User: The target is a response regulatory domain-containing protein from Alphaproteobacteria.

Target sequence: MSPLVILVVEDEPILRLDAVDLLTDAGHIVLEAANADEAIALLETRPDITVLFTDIEMPGSMDGMKLARAVRDRWPPVMIIVASGRVLPGAGELPDNVPYLPKPYSPEAMLKAVCD

Starting minibinder: PEAARLYQEYAEEMYEALKEFRGDREIEEILLEIFLEYREWRRAGGSDEALVRELIARLRALRQ

This is the structural model for those sequences.
């Protein structure tokens, strides 16, 4: 299987490390960002990123929902996956066909979602 | 099924502890130590159920 280049966006350092470890152990190339601004900077400089995995609930000027919409608009081929502590995100808050992973998510659920 | 339940229980306790103690450097260091032990458990195949039960108990003790 060819490795994916996955950008993980998560402000909590332990949760970010867990996601990076899990995806790296699965053989993927993983980039990390603590907020949406860092994520955008990486996307602007790394055209090989194919998957965005982002937490909705991030501090700063842009939350994960706004990040997902910006990435869909500016980098349409990038697959977007959103992790959420909310059970049911509001209708229309995310671009169509963006999968959700409820937090806390299992390793199996994360690995399956990125390979969809 | 026991390993899957333990994993889910650990994940829930760690997630709640990280939210409750955000900004508390002392406790965040303890949470990191617990995470590193959990990572070794996961990388070893998740077979040592006594270890992960201990980690869950440590997380619960922090949250009171």
């Amino acid at each position: 299987m060819s490795p994916l280049v996955i950008l993980v966006v998560e402000d909590e350092p332990i949760l970010r490390l867990d996601a990076v470890d899990l995806l790296t152990d699965a053989g993927h190339i993983v980039l990390e960002a603590a907020n949406a601004d860092e994520a955008i900077a990486l996307l602007e400089t790394r055209p090989d990123i194919t998957v965005l995995f982002t937490d909705i609930e991030m501090p700063g000027s842009m939350d994960g929902m706004k990040l997902a919409r910006a990435v869909r608009d500016r980098w349409p081929p990038v697959m977007i996956i959103v992790a959420s502590g909310r059970v049911l995100p509001g209708a229309g808050e995310l671009p169509d066909n963006v999968p959700y992973l409820p937090k806390p998510y299992s390793p199996e659920a994360m690995l399956k979602a990125v390979c969809d | 099924p026991e390993a899957a339940r333990l994993y889910q229980e650990y994940a829930e306790e760690m997630y709640e502890a990280l939210k409750e103690f955000r900004g508390d450097r002392e406790i965040e260091e303890i949470l990191l130590e617990i995470f590193l032990e959990y990572r070794e458990w996961r990388r070893a195949g998740g077979s040592d159920e006594a270890l992960v039960r201990e980690l869950i108990a440590r997380l619960r003790a922090l949250r009171q």

Advisor: All the structures and outcomes discussed here are computed predictions, and none is an experimental measurement.

User: The first step is L31V, in the binder's second helix. What does it do?

Advisor: It is predicted to be neutral. Leucine only grazes target I14, whereas valine rests against it, and binder Y7 loses contact with target S106. Trading one aliphatic side chain for another brings no clear advantage, so the starting design remains the incumbent, the best so far and the base for the next change.

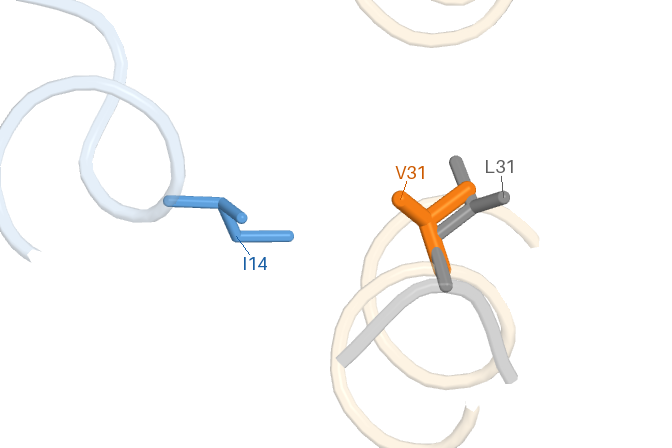
L31V beside target I14, with the old side chain in gray, the new one in orange and target residues in blue. Each close-up shows one of several predicted models, with close polar atoms joined by dashes; some don't hold up in repeat predictions, and the text doesn't count them.

User: What about Y15L, in the first helix?

Advisor: This change is also predicted to be neutral. Tyrosine lies against target L15, K103 and P104, which the smaller leucine hardly reaches. Close packing by the ring therefore seems dispensable, although the incumbent keeps it.

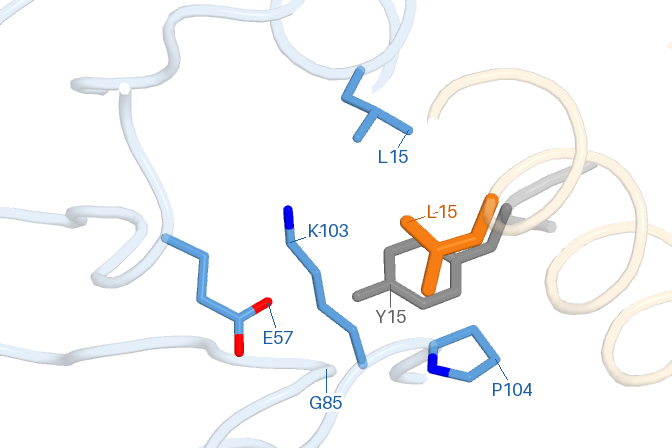
Y15L among target L15, E57, G85, K103 and P104.

User: How does E12S fare on the same helix?

Advisor: The prediction is neutral, and serine is not adopted. Binder E12 leans on target P104, while the shorter serine just brushes it. Proline offers no charge for glutamate to pair with, which may be why little is lost.

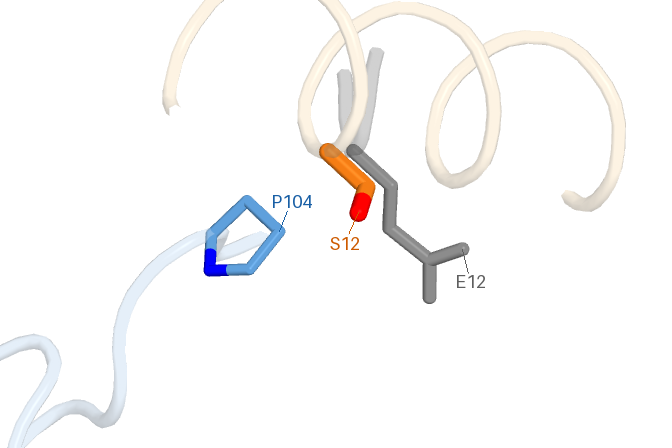
The binder's E12S change next to target P104.

User: And R22E, in the loop between the binder's helices?

Advisor: Reversing this charge is predicted to be neutral. Arginine forms a salt bridge with target D11, whereas glutamate finds no lasting partner, and binder Y7 slips off target S106. The bridge appears not to be essential in this design. R22 stays.

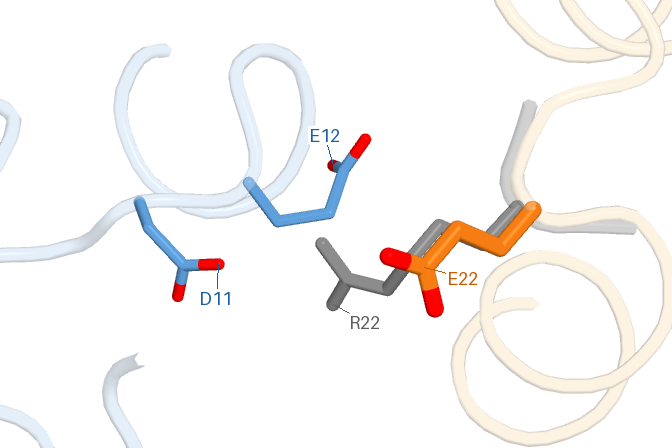
R22E near target D11 and E12.

User: What happens with F35Y, in the second helix?

Advisor: It is predicted to be beneficial, and this variant becomes the incumbent. Tyrosine preserves phenylalanine's packing against target I14, L17 and D18 and adds a hydrogen bond to target D21. A hydroxyl is a good donor for a carboxylate, and that gain plausibly outweighs the loss of binder Y7's contact with target S106 and of binder R43's salt bridge to D21.

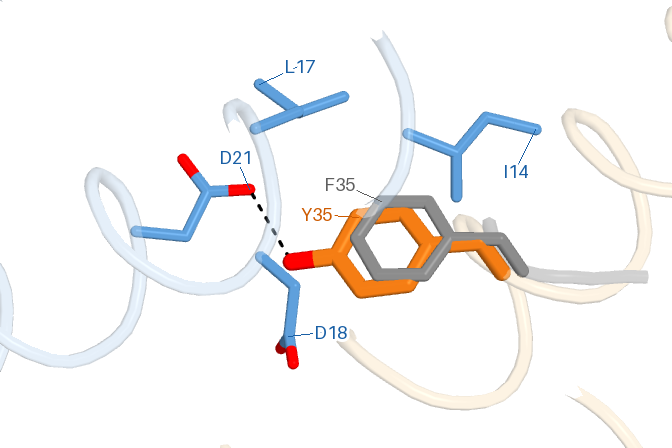
F35Y with target I14, L17, D18 and D21.

User: Farther along that helix, what does R42L do?

Advisor: The change is predicted to be strongly deleterious and is dropped. In the incumbent, R42 forms salt bridges with target D18 and D25 and lies against target L22. Leucine keeps none of this and only skims target P107. Binder R39 picks up a bridge to D25, but that apparently cannot replace a long, positive side chain at this acidic stretch of helix.

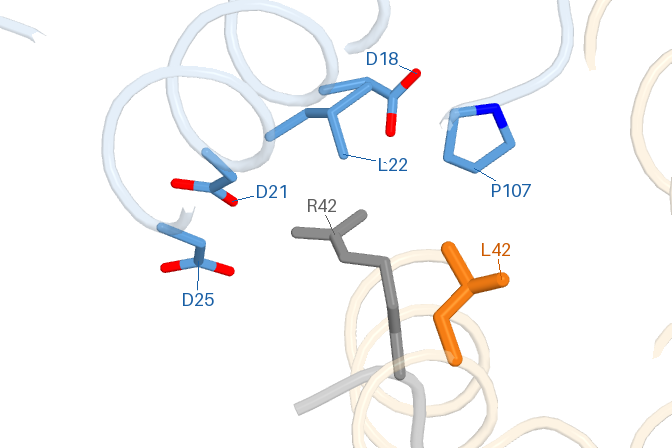
R42L with target D18, D21, L22, D25 and P107.

User: How about L18K, in the first helix?

Advisor: Lysine here is predicted to be deleterious, so L18 remains. Leucine nestles against target E12, I14 and L15. Lysine still meets E12 and I14 and forms a salt bridge with E12, but it loses L15. Binder R43 also regains its bridge to target D21. The likely lesson is that the new charge pairs do not repay the cost of putting a charge into a partly hydrophobic site.

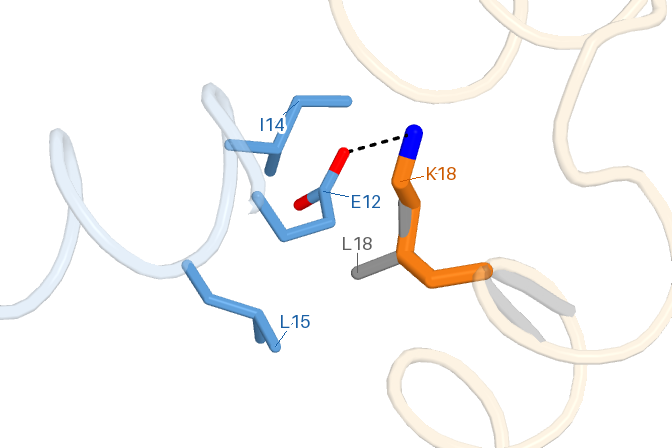
L18K against target E12, I14 and L15.

User: What is the outcome of A17L, one residue earlier?

Advisor: It is predicted to be neutral. Neither alanine nor leucine makes a persistent contact with the target, so the extra hydrophobic bulk seems to have nothing to engage. The incumbent is unchanged.

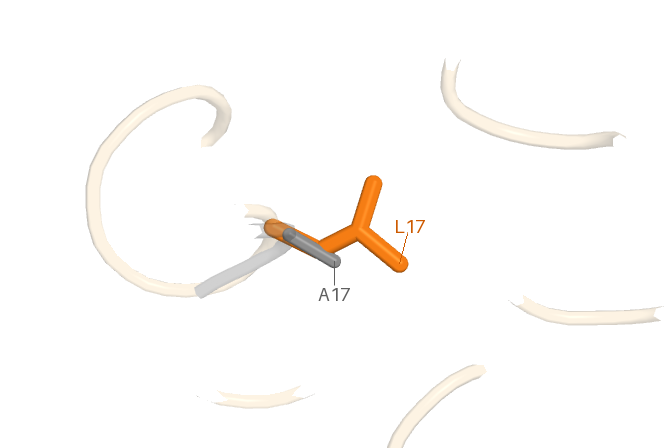
A17L on the binder, with no target residue close enough to be drawn.

User: Returning to the loop, what does R22L do?

Advisor: This step is predicted to be strongly deleterious, and R22 is retained. With leucine replacing the arginine that pairs with target D11, the binder can no longer be placed reliably on the target. Losing that bridge is an incomplete explanation, since R22E loses it harmlessly, albeit in the starting design. This loop position may need a charged or polar residue and tolerate a hydrophobic one poorly.

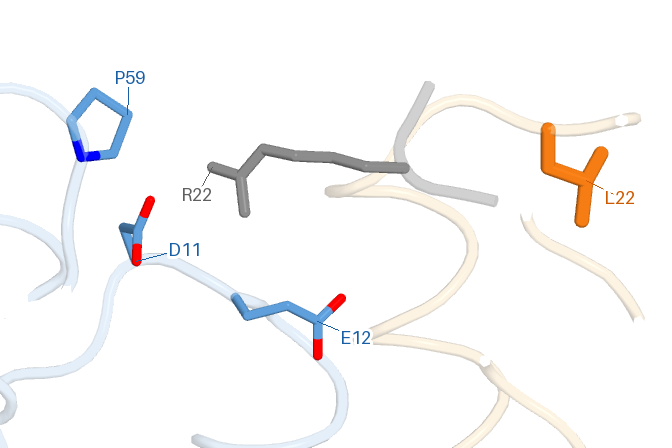
R22L laid onto the earlier design's pose, near target D11, E12 and P59.

User: What follows from Y35V, in the second helix?

Advisor: A strongly deleterious effect is predicted, so tyrosine stays. Y35 covers target I14, L17 and D18 and hydrogen-bonds to D21, while the valine variant has no dependable bound arrangement. Valine is probably too short to span that surface, and its branching near the backbone is also less suited to a helix.

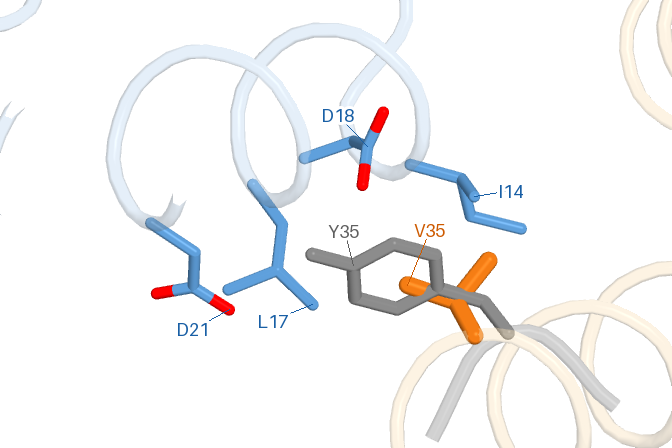
Y35V with target I14, L17, D18 and D21.

User: And R42V?

Advisor: It too is predicted to be strongly deleterious and is discarded. Arginine's bridges to target D18 and D25 and its contact with target L22 all disappear, and valine makes no stable contact in their place. Together with R42L, this suggests that the position needs reach and positive charge.

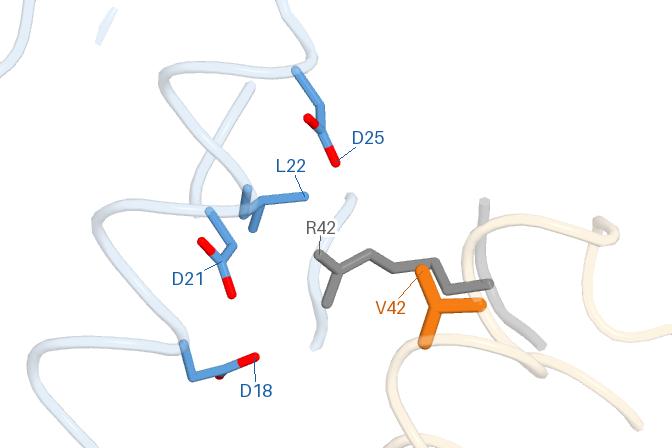
R42V opposite target D18, D21, L22 and D25.

User: What does R39M do, one helical turn earlier?

Advisor: Methionine is predicted to be strongly deleterious, leaving the incumbent in place. R39 both presses against target D21 and forms a salt bridge with it, whereas the variant's position on the target is uncertain. Because methionine is also long and flexible, the missing charged, hydrogen-bonding tip is the probable cause.

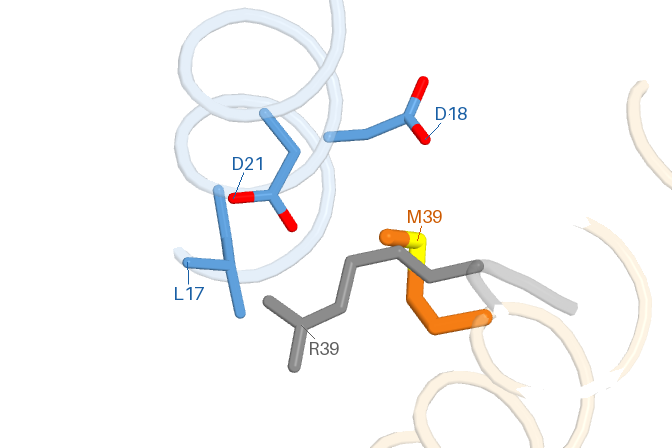
R39M near target L17, D18 and D21.

User: How does Y7E fare, early in the first helix?

Advisor: It is predicted to be beneficial and joins F35Y in the incumbent. Glutamate sits against target P107, as tyrosine does, while binder R42 loses its bridge to target D25. These contacts do not explain the gain. An acidic residue near the start of a helix can stabilize it, but that is only a possibility here.

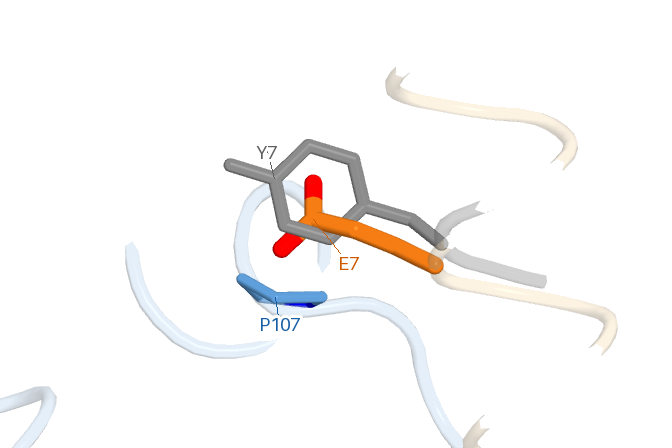
Y7E beside target P107.

User: On that background, what about Y35F?

Advisor: Going back to phenylalanine is predicted to be deleterious, so Y35 is kept. The ring still covers target I14, L17 and D18, but the hydrogen bond to D21 is gone, and binder E7 loses touch with target P107. Read alongside F35Y and the more damaging Y35V, this suggests that the ring supplies the basic fit and the hydroxyl improves it.

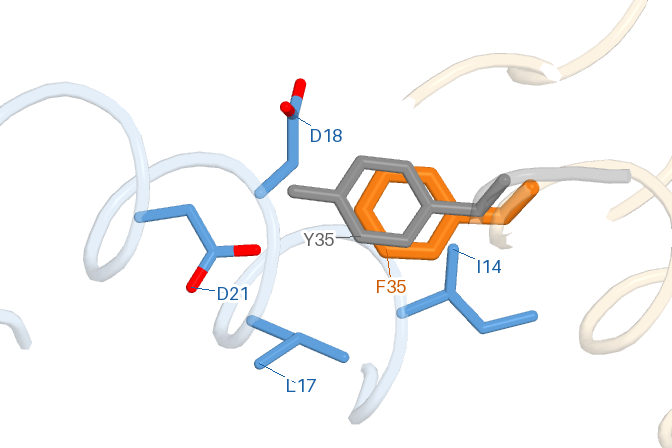
Y35F with target I14, L17, D18 and D21.

User: What does E16Y do in the first helix?

Advisor: Its predicted effect is neutral, and it is not carried forward. Glutamate has no regular contact with the target, and tyrosine only just reaches target P104. Binder R43 gains packing against target D25, but binder A11 loses target P104 and binder Y15 loses target L15. These shifts may roughly cancel.

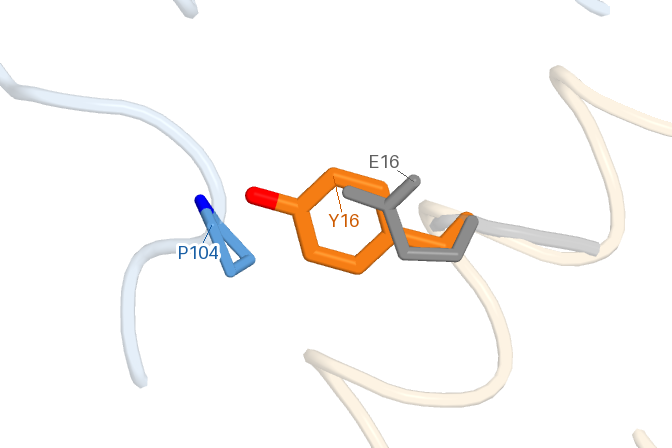
E16Y near target P104.

User: And R43K, in the second helix?

Advisor: This change is predicted to be deleterious, so R43 stays. Both side chains form a salt bridge with target D25, and the only contact lost is the distant one between binder E7 and target P107. The contacts give no clear cause, though arginine's broader charged group may suit the acidic surface better than lysine's amine.

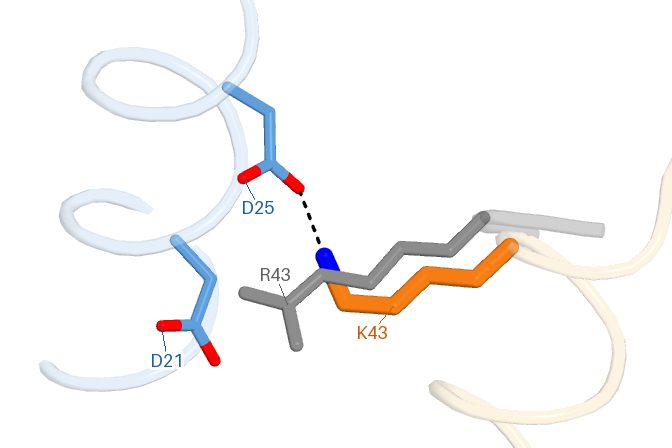
R43K facing target D21 and D25.

User: What is the effect of L32M, earlier in that helix?

Advisor: It is predicted to be neutral. Leucine rests on target I14, and methionine extends to target L17 as well, while binder R43 recovers its bridge to target D21. Either hydrophobic side chain seems adequate for this patch, and the incumbent keeps L32.

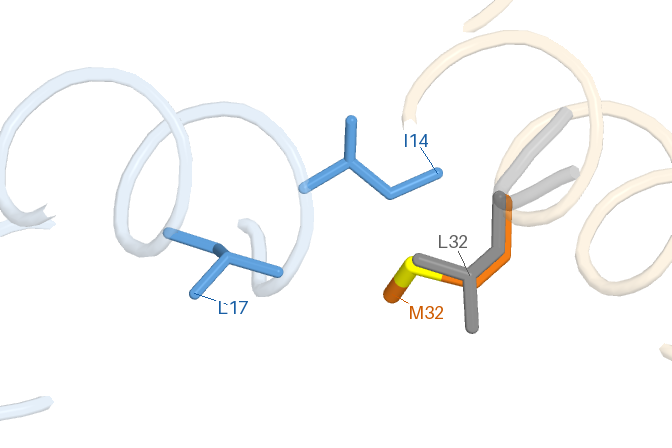
L32M against target I14 and L17.

User: How about P1S, at the binder's N-terminus?

Advisor: Serine is predicted to be beneficial, and the incumbent now carries P1S/Y7E/F35Y. Neither proline nor serine stays in contact with the target, so the interface offers no explanation. Serine can cap the start of a helix, which makes an effect on the binder's own fold conceivable.

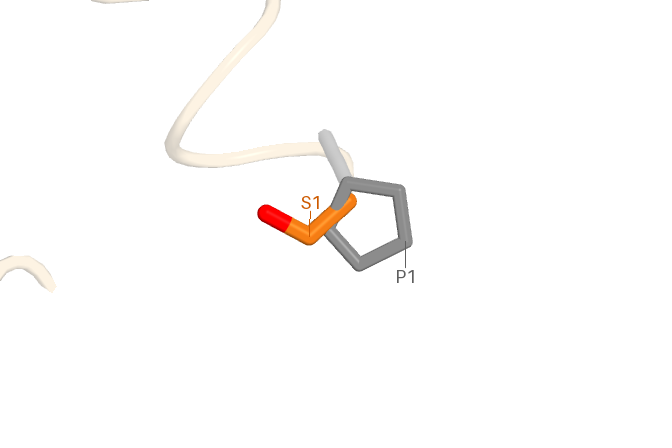
P1S on the binder, with no target residue near enough to be drawn.

User: With S1 in place, what does E16Y do?

Advisor: Once again it is predicted to be neutral, and E16 stays. Tyrosine brushes target P104, where glutamate makes no lasting contact. As before, binder A11 comes away from P104 and binder Y15 from target L15, so the ring seems to rearrange this area without improving it.

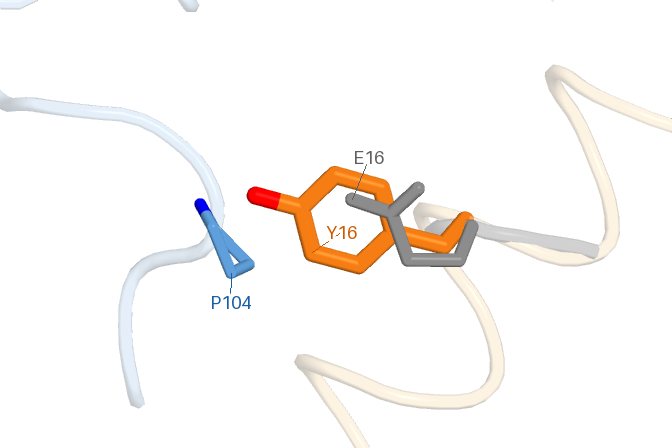
E16Y beside target P104.

User: Which design ranks highest overall?

Advisor: The P1S/Y7E/F35Y variant does. Together, its changes are predicted to be strongly beneficial relative to the start, and its interface is modelled with confidence.

Final sequence: SEAARLEQEYAEEMYEALKEFRGDREIEEILLEIYLEYREWRRAGGSDEALVRELIARLRALRQ

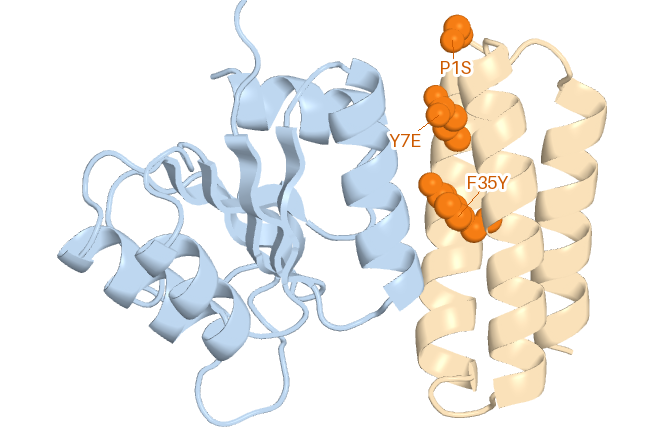
The whole final complex, with the target in pale blue, the binder in pale orange and the side chains that differ from the start as orange spheres.

User: What does this target want from a binder?

Advisor: The predictions favor arginines along the binder's second helix, facing the target's acidic D18, D21 and D25. In the final model, binder R39 pairs with D21, R42 pairs with D18 and lies on target L22, and R43 pairs with D21 and D25. The hydrophobic replacements tried at 39 and 42 are strongly disfavored, and even lysine falls short at 43.

At binder position 35 they favor an aromatic ring over target I14, L17 and D18, preferably tyrosine for its hydrogen bond to D21. Nearby, they prefer leucine to lysine at binder position 18, against target I14 and L15, and accept leucine or methionine at 32. Binder loop position 22 tolerates either charge in the designs compared, but leucine there is best avoided.

The binder's first helix also meets the target from K103 to P107, through packing by E7, A11, E12 and Y15 and a hydrogen bond from Q8 to the backbone of target P104. This side looks more forgiving, accepting smaller residues at binder positions 12 and 15, while extra bulk at 16 or 17 brings no gain. The predictions also favor binder S1 and E7, for reasons the contacts do not reveal.